# Substitutions in a minibinder against an ABC transporter

The target is an ABC transporter from Pseudomonadota: MLPVGRRGLGTVITLDNITLRHGNRLVLTGLSGRFESGSQTALIGANGSGKTTLLRAIAGLHPLAGGRIDWDGFHRRDIALLAQGSHLDRSFPITCRDVVALAATRLGPFRSIGKDKLAATRAALERVDLGEMENRPIQALSAGQFQRVLFARTIVQDARLILLDEPFTAVDAATTQVLLSVIQDWHAQGRTVIAVLHDMELVREHFPHTLLLSGQTGHWNAMPDPGLQAA

The starting binder is: GKLTEKEKKEVIIFMFLEPNPEENREAYEEMQQPKPQERIRKILNRIGIDLDDLKEQLKEAKEDPKLLKKLIKEVQDKMDNN

Folding the sequences together gives this model.
Amino acid sequence: MLPVGRRGLGTVITLDNITLRHGNRLVLTGLSGRFESGSQTALIGANGSGKTTLLRAIAGLHPLAGGRIDWDGFHRRDIALLAQGSHLDRSFPITCRDVVALAATRLGPFRSIGKDKLAATRAALERVDLGEMENRPIQALSAGQFQRVLFARTIVQDARLILLDEPFTAVDAATTQVLLSVIQDWHAQGRTVIAVLHDMELVREHFPHTLLLSGQTGHWNAMPDPGLQAA
Amino acid sequence: GKLTEKEKKEVIIFMFLEPNPEENREAYEEMQQPKPQERIRKILNRIGIDLDDLKEQLKEAKEDPKLLKKLIKEVQDKMDNN
């Protein structure tokens, strides 16, 4: 009997004894495990425990100091990373539609977007309740509205692996519910989701799996002690 | 110069992508091809902007939000005043 095989259970992301550093500072070492295909995992831990660094390593944007990550044949284009806040996106006088449409095409700014990609762009904006604001400059958006644009952009990327870095920080409860419903759609579609989160109630309610970073390593399907989080 | 609204948008999206290849790697790589580069060069020349100078200014402004905002405004002003 095969312990894990492609017949019944696919492995999407395998961590094999990985070590991560930030300059000379050891962030994580000896971390092994896997994110199963179609899983929805919360990456949790104290500030400075290496959550963002690990997420960026999984995205291929932070080099390993040891070990390896196996993406099971995923191509870089199969990965979407929603990083926490980019002030550069807010500095440009581009519209909600422009931001989302650019991610829907794989062509530069000088090619016409096709009817199908334009329709996908509008549908994604409608999904996050921004359909009436598609021509609104991103400079004029509230923090919650901007986060909805970034989720719409992530929708049109059509990625198999979705990495979210603190996607609910600085947004109101109504926006949080809309964004959670989008994550639920991705899960129902069989996409693999890994999200860095701080709200343990939200984690318990919506994320069947966890990876807790503590003691410079990871503890699969563990939750922090409530007393430690309060201290 | 007298840029169309489409050309103005192309300039702004170029300025967004050029220092940020990770926003859309494939679009960035397509933009680096000879024909897209010649197109953006011609558009920028019509408003008195040298492409190579703009690329260097975008690189310098990448980590400086105030400088980036100032550069964007300067380019917008040139697009609107021609």

Every structure and every effect on binding described here is a computational prediction, not a measurement.

## 1. Positions 16 and 26

The binder's Phe16, in helix 1, rests against target Phe92, Ile94 and Leu102, while its Glu26, in helix 2, forms salt bridges with target Arg77 and Arg106. With leucine in place of Phe16 and aspartate in place of Glu26, does it still hold on as well?

Yes, and it is predicted to hold even better, so both substitutions carry forward. Leu16 meets target Leu88 and Phe92, and Asp26 keeps both salt bridges. Leucine may fit this hydrophobic patch better, but neither substitution can be credited alone.

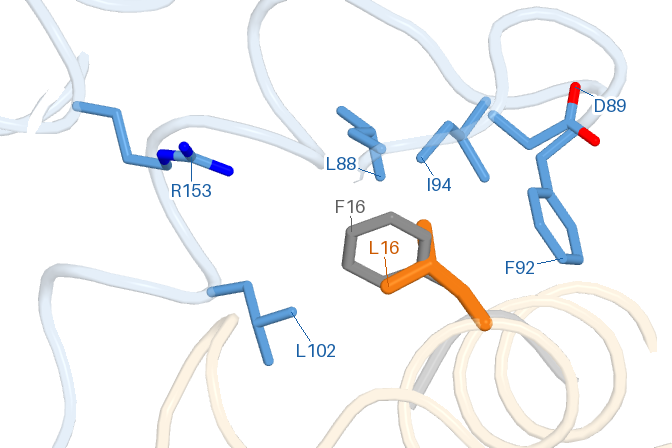
Leucine (orange) in place of Phe16 (gray), with target Leu88, Phe92, Ile94 and Leu102 in blue. In every panel, a dashed line is a polar contact in that particular model; only those that persist from model to model count as bonds in the text.

## 2. Position 23

Glu23, in the binder's loop between helices 1 and 2, forms a salt bridge with target Arg153. Is binding lost with glutamine in its place?

Yes, predicted binding declines sharply, and the binder cannot be placed reliably on the target. Glutamine is similar in size but neutral, which suggests that the charge matters.

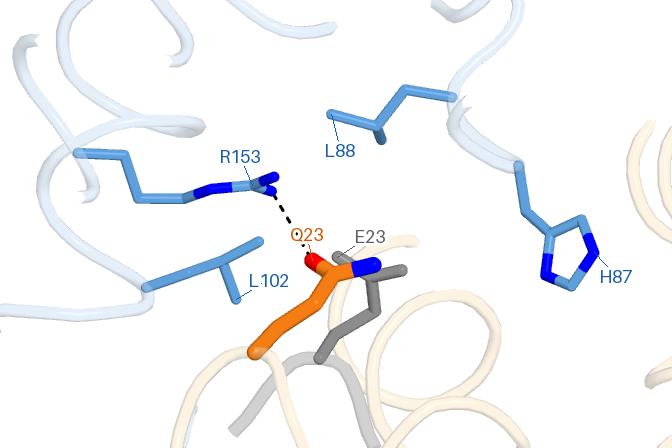
Glutamine in place of Glu23, with target His87 and Arg153.

## 3. Position 26

The binder's Asp26 pairs with target Arg77 and Arg106. With glutamine in its place, how does the variant compare with the best design so far?

It is predicted to bind worse. Gln26 only grazes the arginines, and binder Asn24 loses its hydrogen bond to the backbone of target Thr105. This basic patch probably prefers an acid.

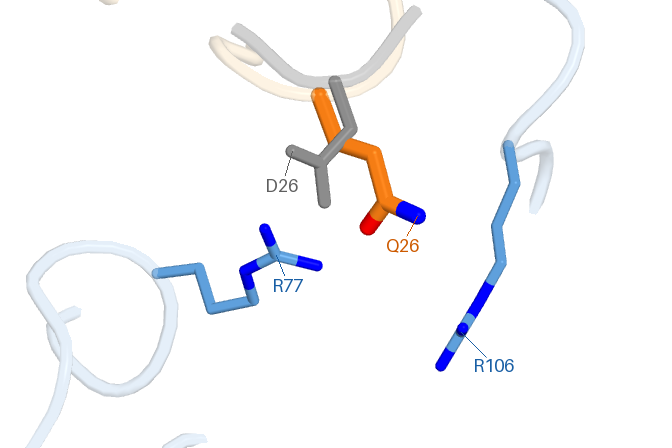
Glutamine in place of Asp26, with target Arg77 and Arg106.

## 4. Positions 22 and 72

The binder's loop residue Glu22 brushes target Leu61, and its Ile72, in helix 5, lies against target Ser91 and Phe92. Does the hold survive serine in place of Glu22 and threonine in place of Ile72?

No, the modelled hold is much weaker. Ser22 still brushes Leu61, while Thr72 keeps only Phe92. The lost charge, the smaller hydrophobic surface or both could be responsible.

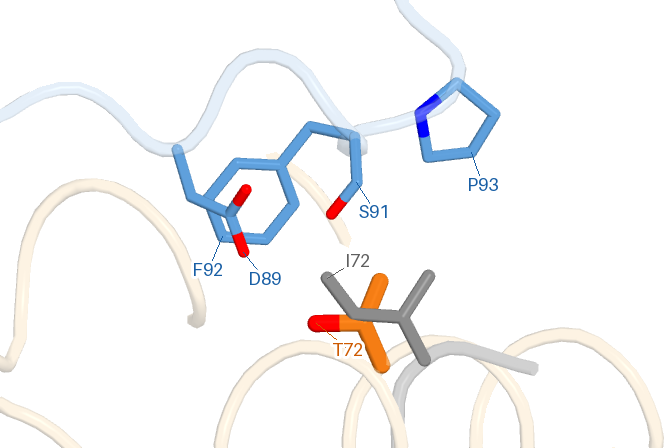
Threonine in place of Ile72, with target Ser91 and Phe92.

## 5. Position 24

Asn24, in the binder's loop, hydrogen-bonds to the target backbone at Leu102 and Thr105. Is binding lost with tyrosine in its place?

No, predicted binding improves, and the substitution stays. Tyr24 nestles against target Leu102, Ala103 and Arg153, hydrogen-bonding to Arg153 and the Val99 backbone. Its ring and hydroxyl seem to outweigh losses elsewhere, including binder Glu23's salt bridge in this model.

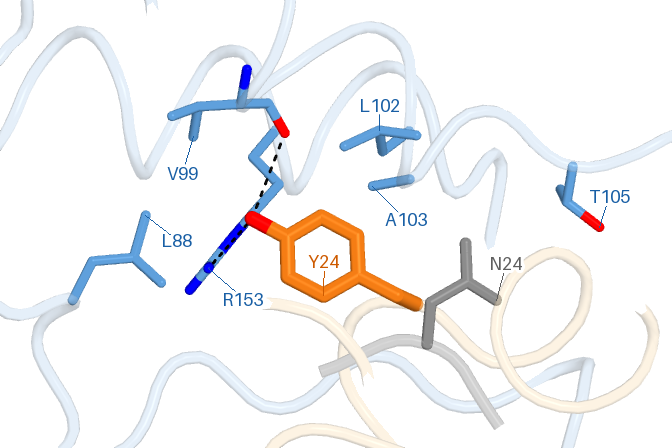
Tyrosine in place of Asn24, with target Val99, Leu102, Ala103 and Arg153.

## 6. Position 26

The binder's Asp26 now pairs with target Arg77 and hydrogen-bonds to the Arg106 backbone. How does glutamate in place of Asp26 compare?

It binds better in the prediction and is kept. Glu26 lies against target Arg77 and Thr105, hydrogen-bonding to the latter. Its extra length may let the loop settle: binder Glu22 gains a salt bridge to target Arg56, and binder Glu23 gains hydrogen bonds to target Ser86 and the His87 backbone.

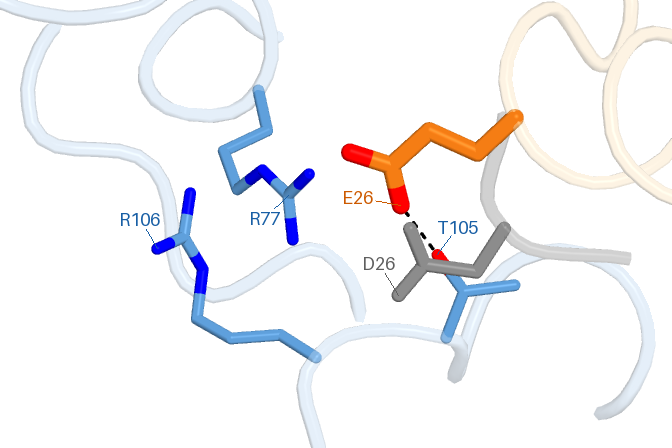
Glutamate in place of Asp26, with target Arg77, Thr105 and Arg106.

## 7. Positions 23 and 25

Besides those hydrogen bonds, binder Glu23 again pairs with target Arg153, while binder Arg25, in helix 2, leans on target Arg76. With lysine in place of Glu23 and histidine in place of Arg25, is the hold as good?

No, it is predicted to weaken. His25 hydrogen-bonds to Arg76, but Lys23 scarcely meets Arg153. Repulsion between these last two is plausible, though the substitutions are not tested separately.

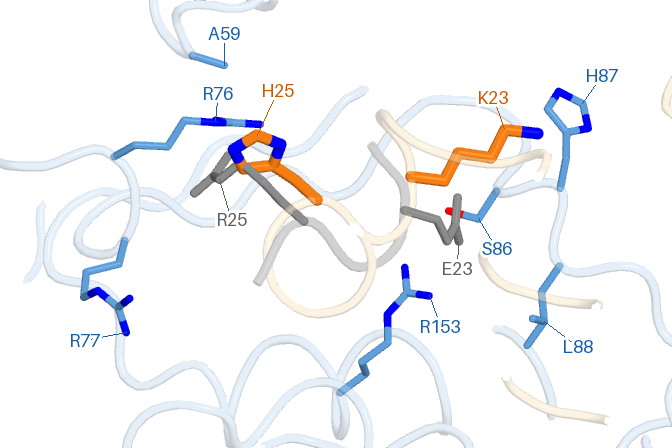
Lysine in place of Glu23 and histidine in place of Arg25, with target Arg76 and Arg153.

## 8. Positions 16 and 25

The binder's Leu16 touches target Leu88 and Phe92, and its Arg25 touches target Arg76. Is binding lost with tyrosine in place of Leu16 and glutamine in place of Arg25?

No, computed binding is about the same, though neither substitution is kept. Tyr16 covers target Phe92, Ile94 and Leu102, as phenylalanine does, while Gln25 makes only glancing contact. Both positions appear to allow some variety.

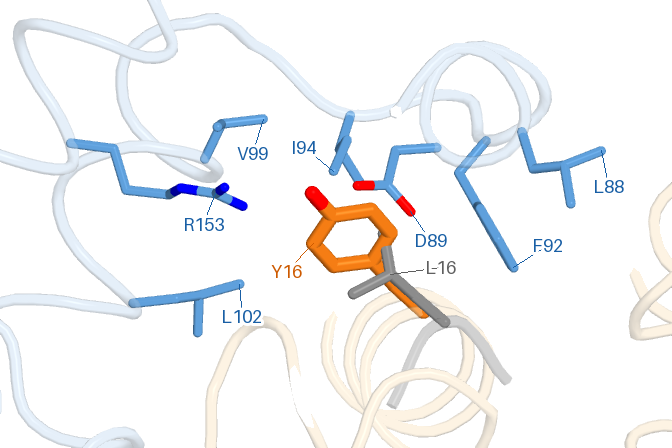
Tyrosine in place of Leu16, with target Phe92, Ile94 and Leu102.

## 9. Position 26

The binder's Glu26 reaches target Arg77 and Thr105. How does serine in its place compare with the best design so far?

Predicted binding is worse. Ser26 only skims target Thr105, Arg106 and Leu107, and the binder's loop loses its bonds to target Arg56, Ser86 and His87. Serine probably lacks both the reach and the charge.

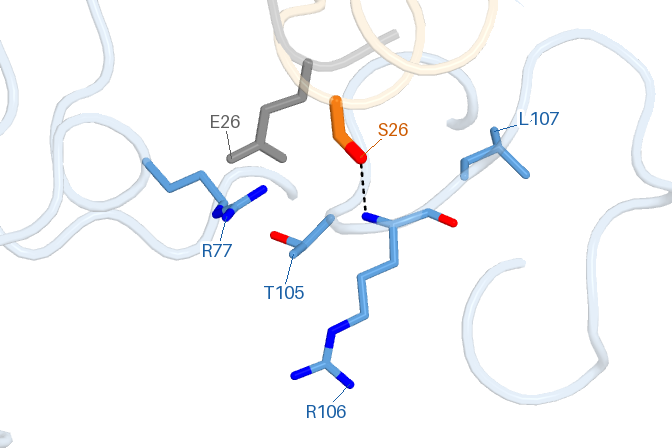
Serine in place of Glu26, with target Arg77 and Thr105.

## 10. Positions 25 and 72

The binder's Arg25 sits against target Arg76, and its Ile72 against target Ser91 and Phe92. Does it hold as well with glutamate in place of Arg25 and tryptophan in place of Ile72?

No, the predicted hold is far weaker, despite a salt bridge from Glu25 to Arg76. Trp72 meets target Phe92 and Pro93, while binder Leu68 loses target Asp89 and Phe92. The bulky ring may dislodge helix 5, although either substitution could contribute.

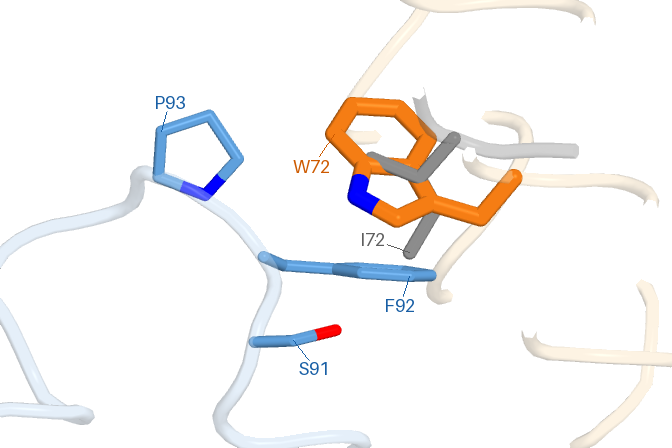
Tryptophan in place of Ile72, with target Ser91, Phe92 and Pro93.

## 11. Position 26

Is binding lost with lysine in place of the binder's Glu26, which contacts target Arg77 and Thr105?

Yes, computed binding falls steeply. The binder shifts, and Lys26 keeps Thr105 but leaves Arg77, hydrogen-bonding to the backbone of target Gln157. The nearby target arginines likely repel its positive charge.

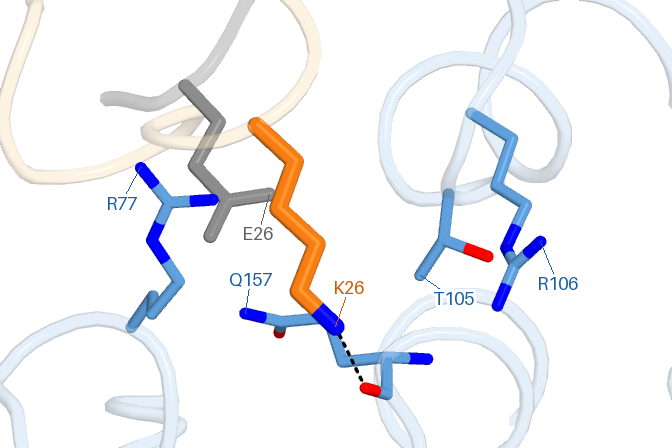
Lysine in place of Glu26, with target Arg77, Thr105 and Gln157.

## 12. Position 23

The binder's Glu23 links target Ser86, His87 and Arg153. How does a variant with tyrosine in its place compare?

It is predicted to bind far worse. The binder moves, setting Tyr23 against target Leu61, Leu81 and His87, with a hydrogen bond to His87, while binder Tyr24 loses target Val99 and Ala103. A large neutral ring apparently cannot stand in for the acid.

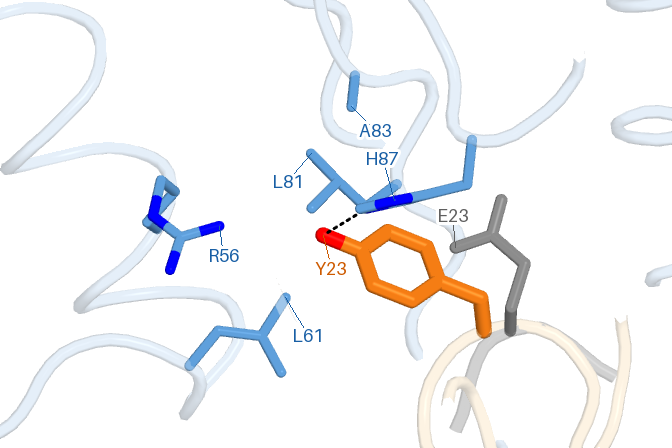
Tyrosine in place of Glu23, with the old binder overlaid on the new pose beside target Leu61, Leu81 and His87.

## 13. Position 22

The binder's Glu22 forms a salt bridge with target Arg56 and rests on Leu61. Is the hold as good with glutamine in its place?

No, the modelled hold is much poorer. The binder repositions, Gln22 meets target Arg76, and binder Glu23 loses its hydrogen bonds. The charge pair with Arg56 probably helps anchor the loop.

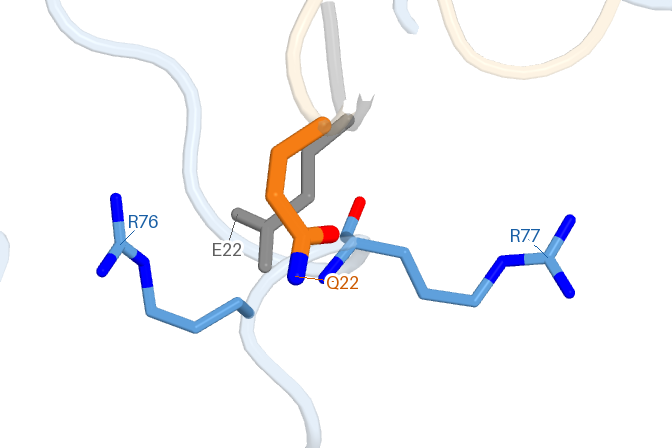
Glutamine in place of Glu22, with the old binder overlaid on the new pose beside target Arg76 and Arg77.

## 14. Position 19

Pro19, in the binder's loop, has no consistent target contact. Is binding lost with valine in its place?

No, predicted binding is roughly preserved, and the best design so far stands. Val19 reaches target Phe92, but binder Glu23 loses its hydrogen bonds, so gain and loss may cancel.

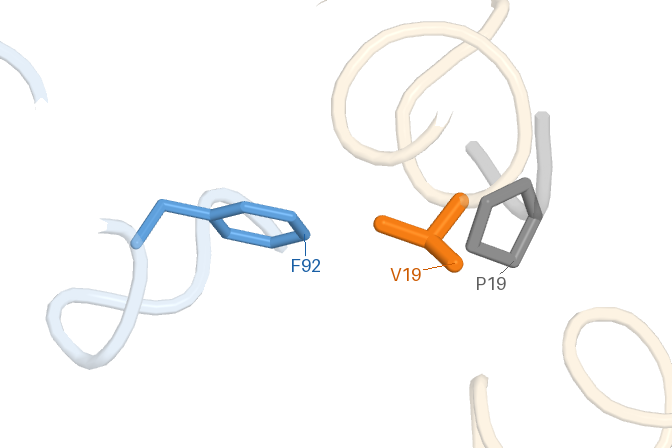
Valine in place of Pro19, with target Phe92.

## 15. Positions 24 and 25

The binder's Tyr24 engages target Val99, Leu102, Ala103 and Arg153, and its Arg25 touches target Arg76. How does the binder fare with leucine in place of Tyr24 and glutamate in place of Arg25?

Its predicted binding is far worse, and no dependable bound arrangement emerges. Losing tyrosine's ring and hydroxyl may be costly, but Glu25 also appears in variant 10 and could share the blame.

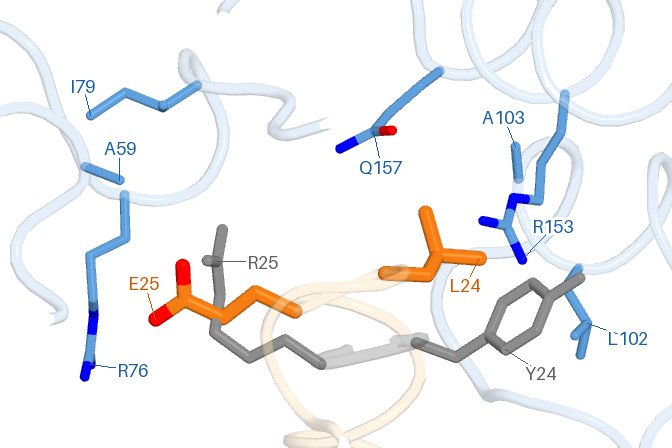
Leucine in place of Tyr24 and glutamate in place of Arg25, with target Arg76, Leu102 and Arg153.

## 16. Positions 22 and 26

The binder's Glu22 pairs with target Arg56, and its Glu26 hydrogen-bonds to target Thr105. Does it hold as well with aspartate in place of Glu22 and leucine in place of Glu26?

No, it is expected to hold less well. Asp22 touches target Leu61 without the salt bridge, and Leu26 lies on target Arg77 and Arg106 without the hydrogen bond. Shorter reach at one position or lost polarity at the other could explain this.

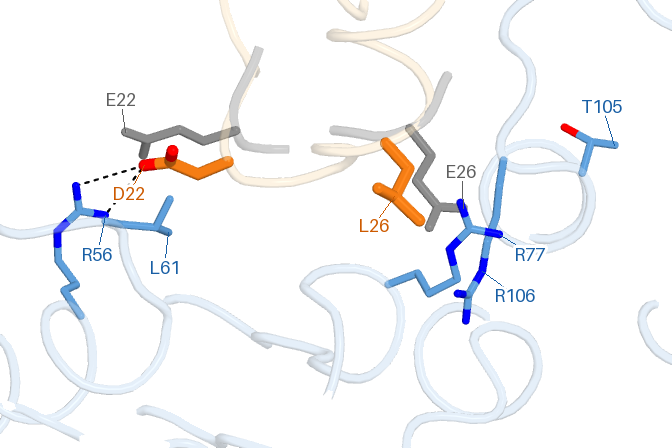
Aspartate in place of Glu22 and leucine in place of Glu26, with target Arg56, Leu61, Arg77 and Thr105.

## 17. Position 30

Glu30, in the binder's helix 2, now makes no lasting target contact. Is binding lost with leucine in its place?

Yes, predicted binding drops greatly. Leu30 settles on target Arg106 and Gly108, the binder shifts, and its Tyr24 loses target Val99 and Ala103. The new contact may pull the binder out of a better position.

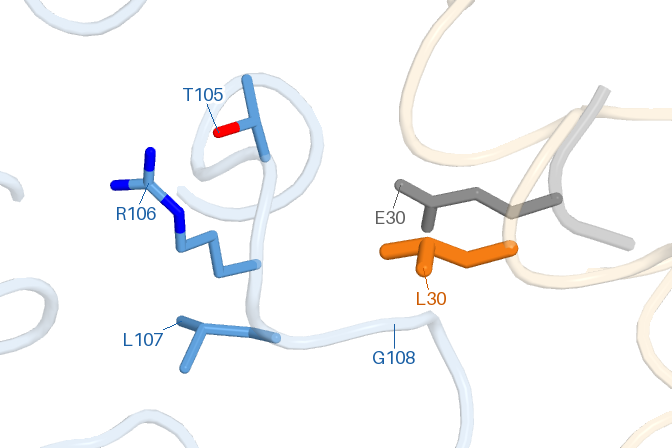
Leucine in place of Glu30, with target Arg106 and Gly108.

## What this target wants from a binder

Variant 6 is the best overall, with far better predicted binding than the start. It carries leucine in place of Phe16 and tyrosine in place of Asn24, with position 26 back at glutamate.

Its sequence is: GKLTEKEKKEVIIFMLLEPNPEEYREAYEEMQQPKPQERIRKILNRIGIDLDDLKEQLKEAKEDPKLLKKLIKEVQDKMDNN

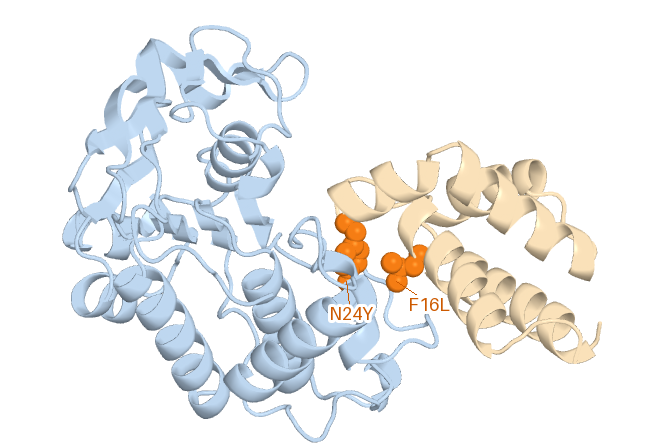
The final complex, with the target pale blue, the binder pale orange and side chains that differ from the start as orange spheres.

The predictions favor glutamates at binder positions 22, 23 and 26, facing target Arg56, Arg153 and Arg77 respectively, and a tyrosine at 24 that combines packing with hydrogen bonds. Around target Phe92 they favor hydrophobic side chains, supplied by binder Met15, Leu16, Leu68 and Ile72, with some latitude at positions 16 and 19.

They disfavor neutralizing those glutamates, reversing their charge, or putting leucine at 30. Threonine or tryptophan at 72 and glutamate at 25 also look risky, though each appears only alongside another substitution. A new contact seems worthwhile only if the binder's loop stays seated.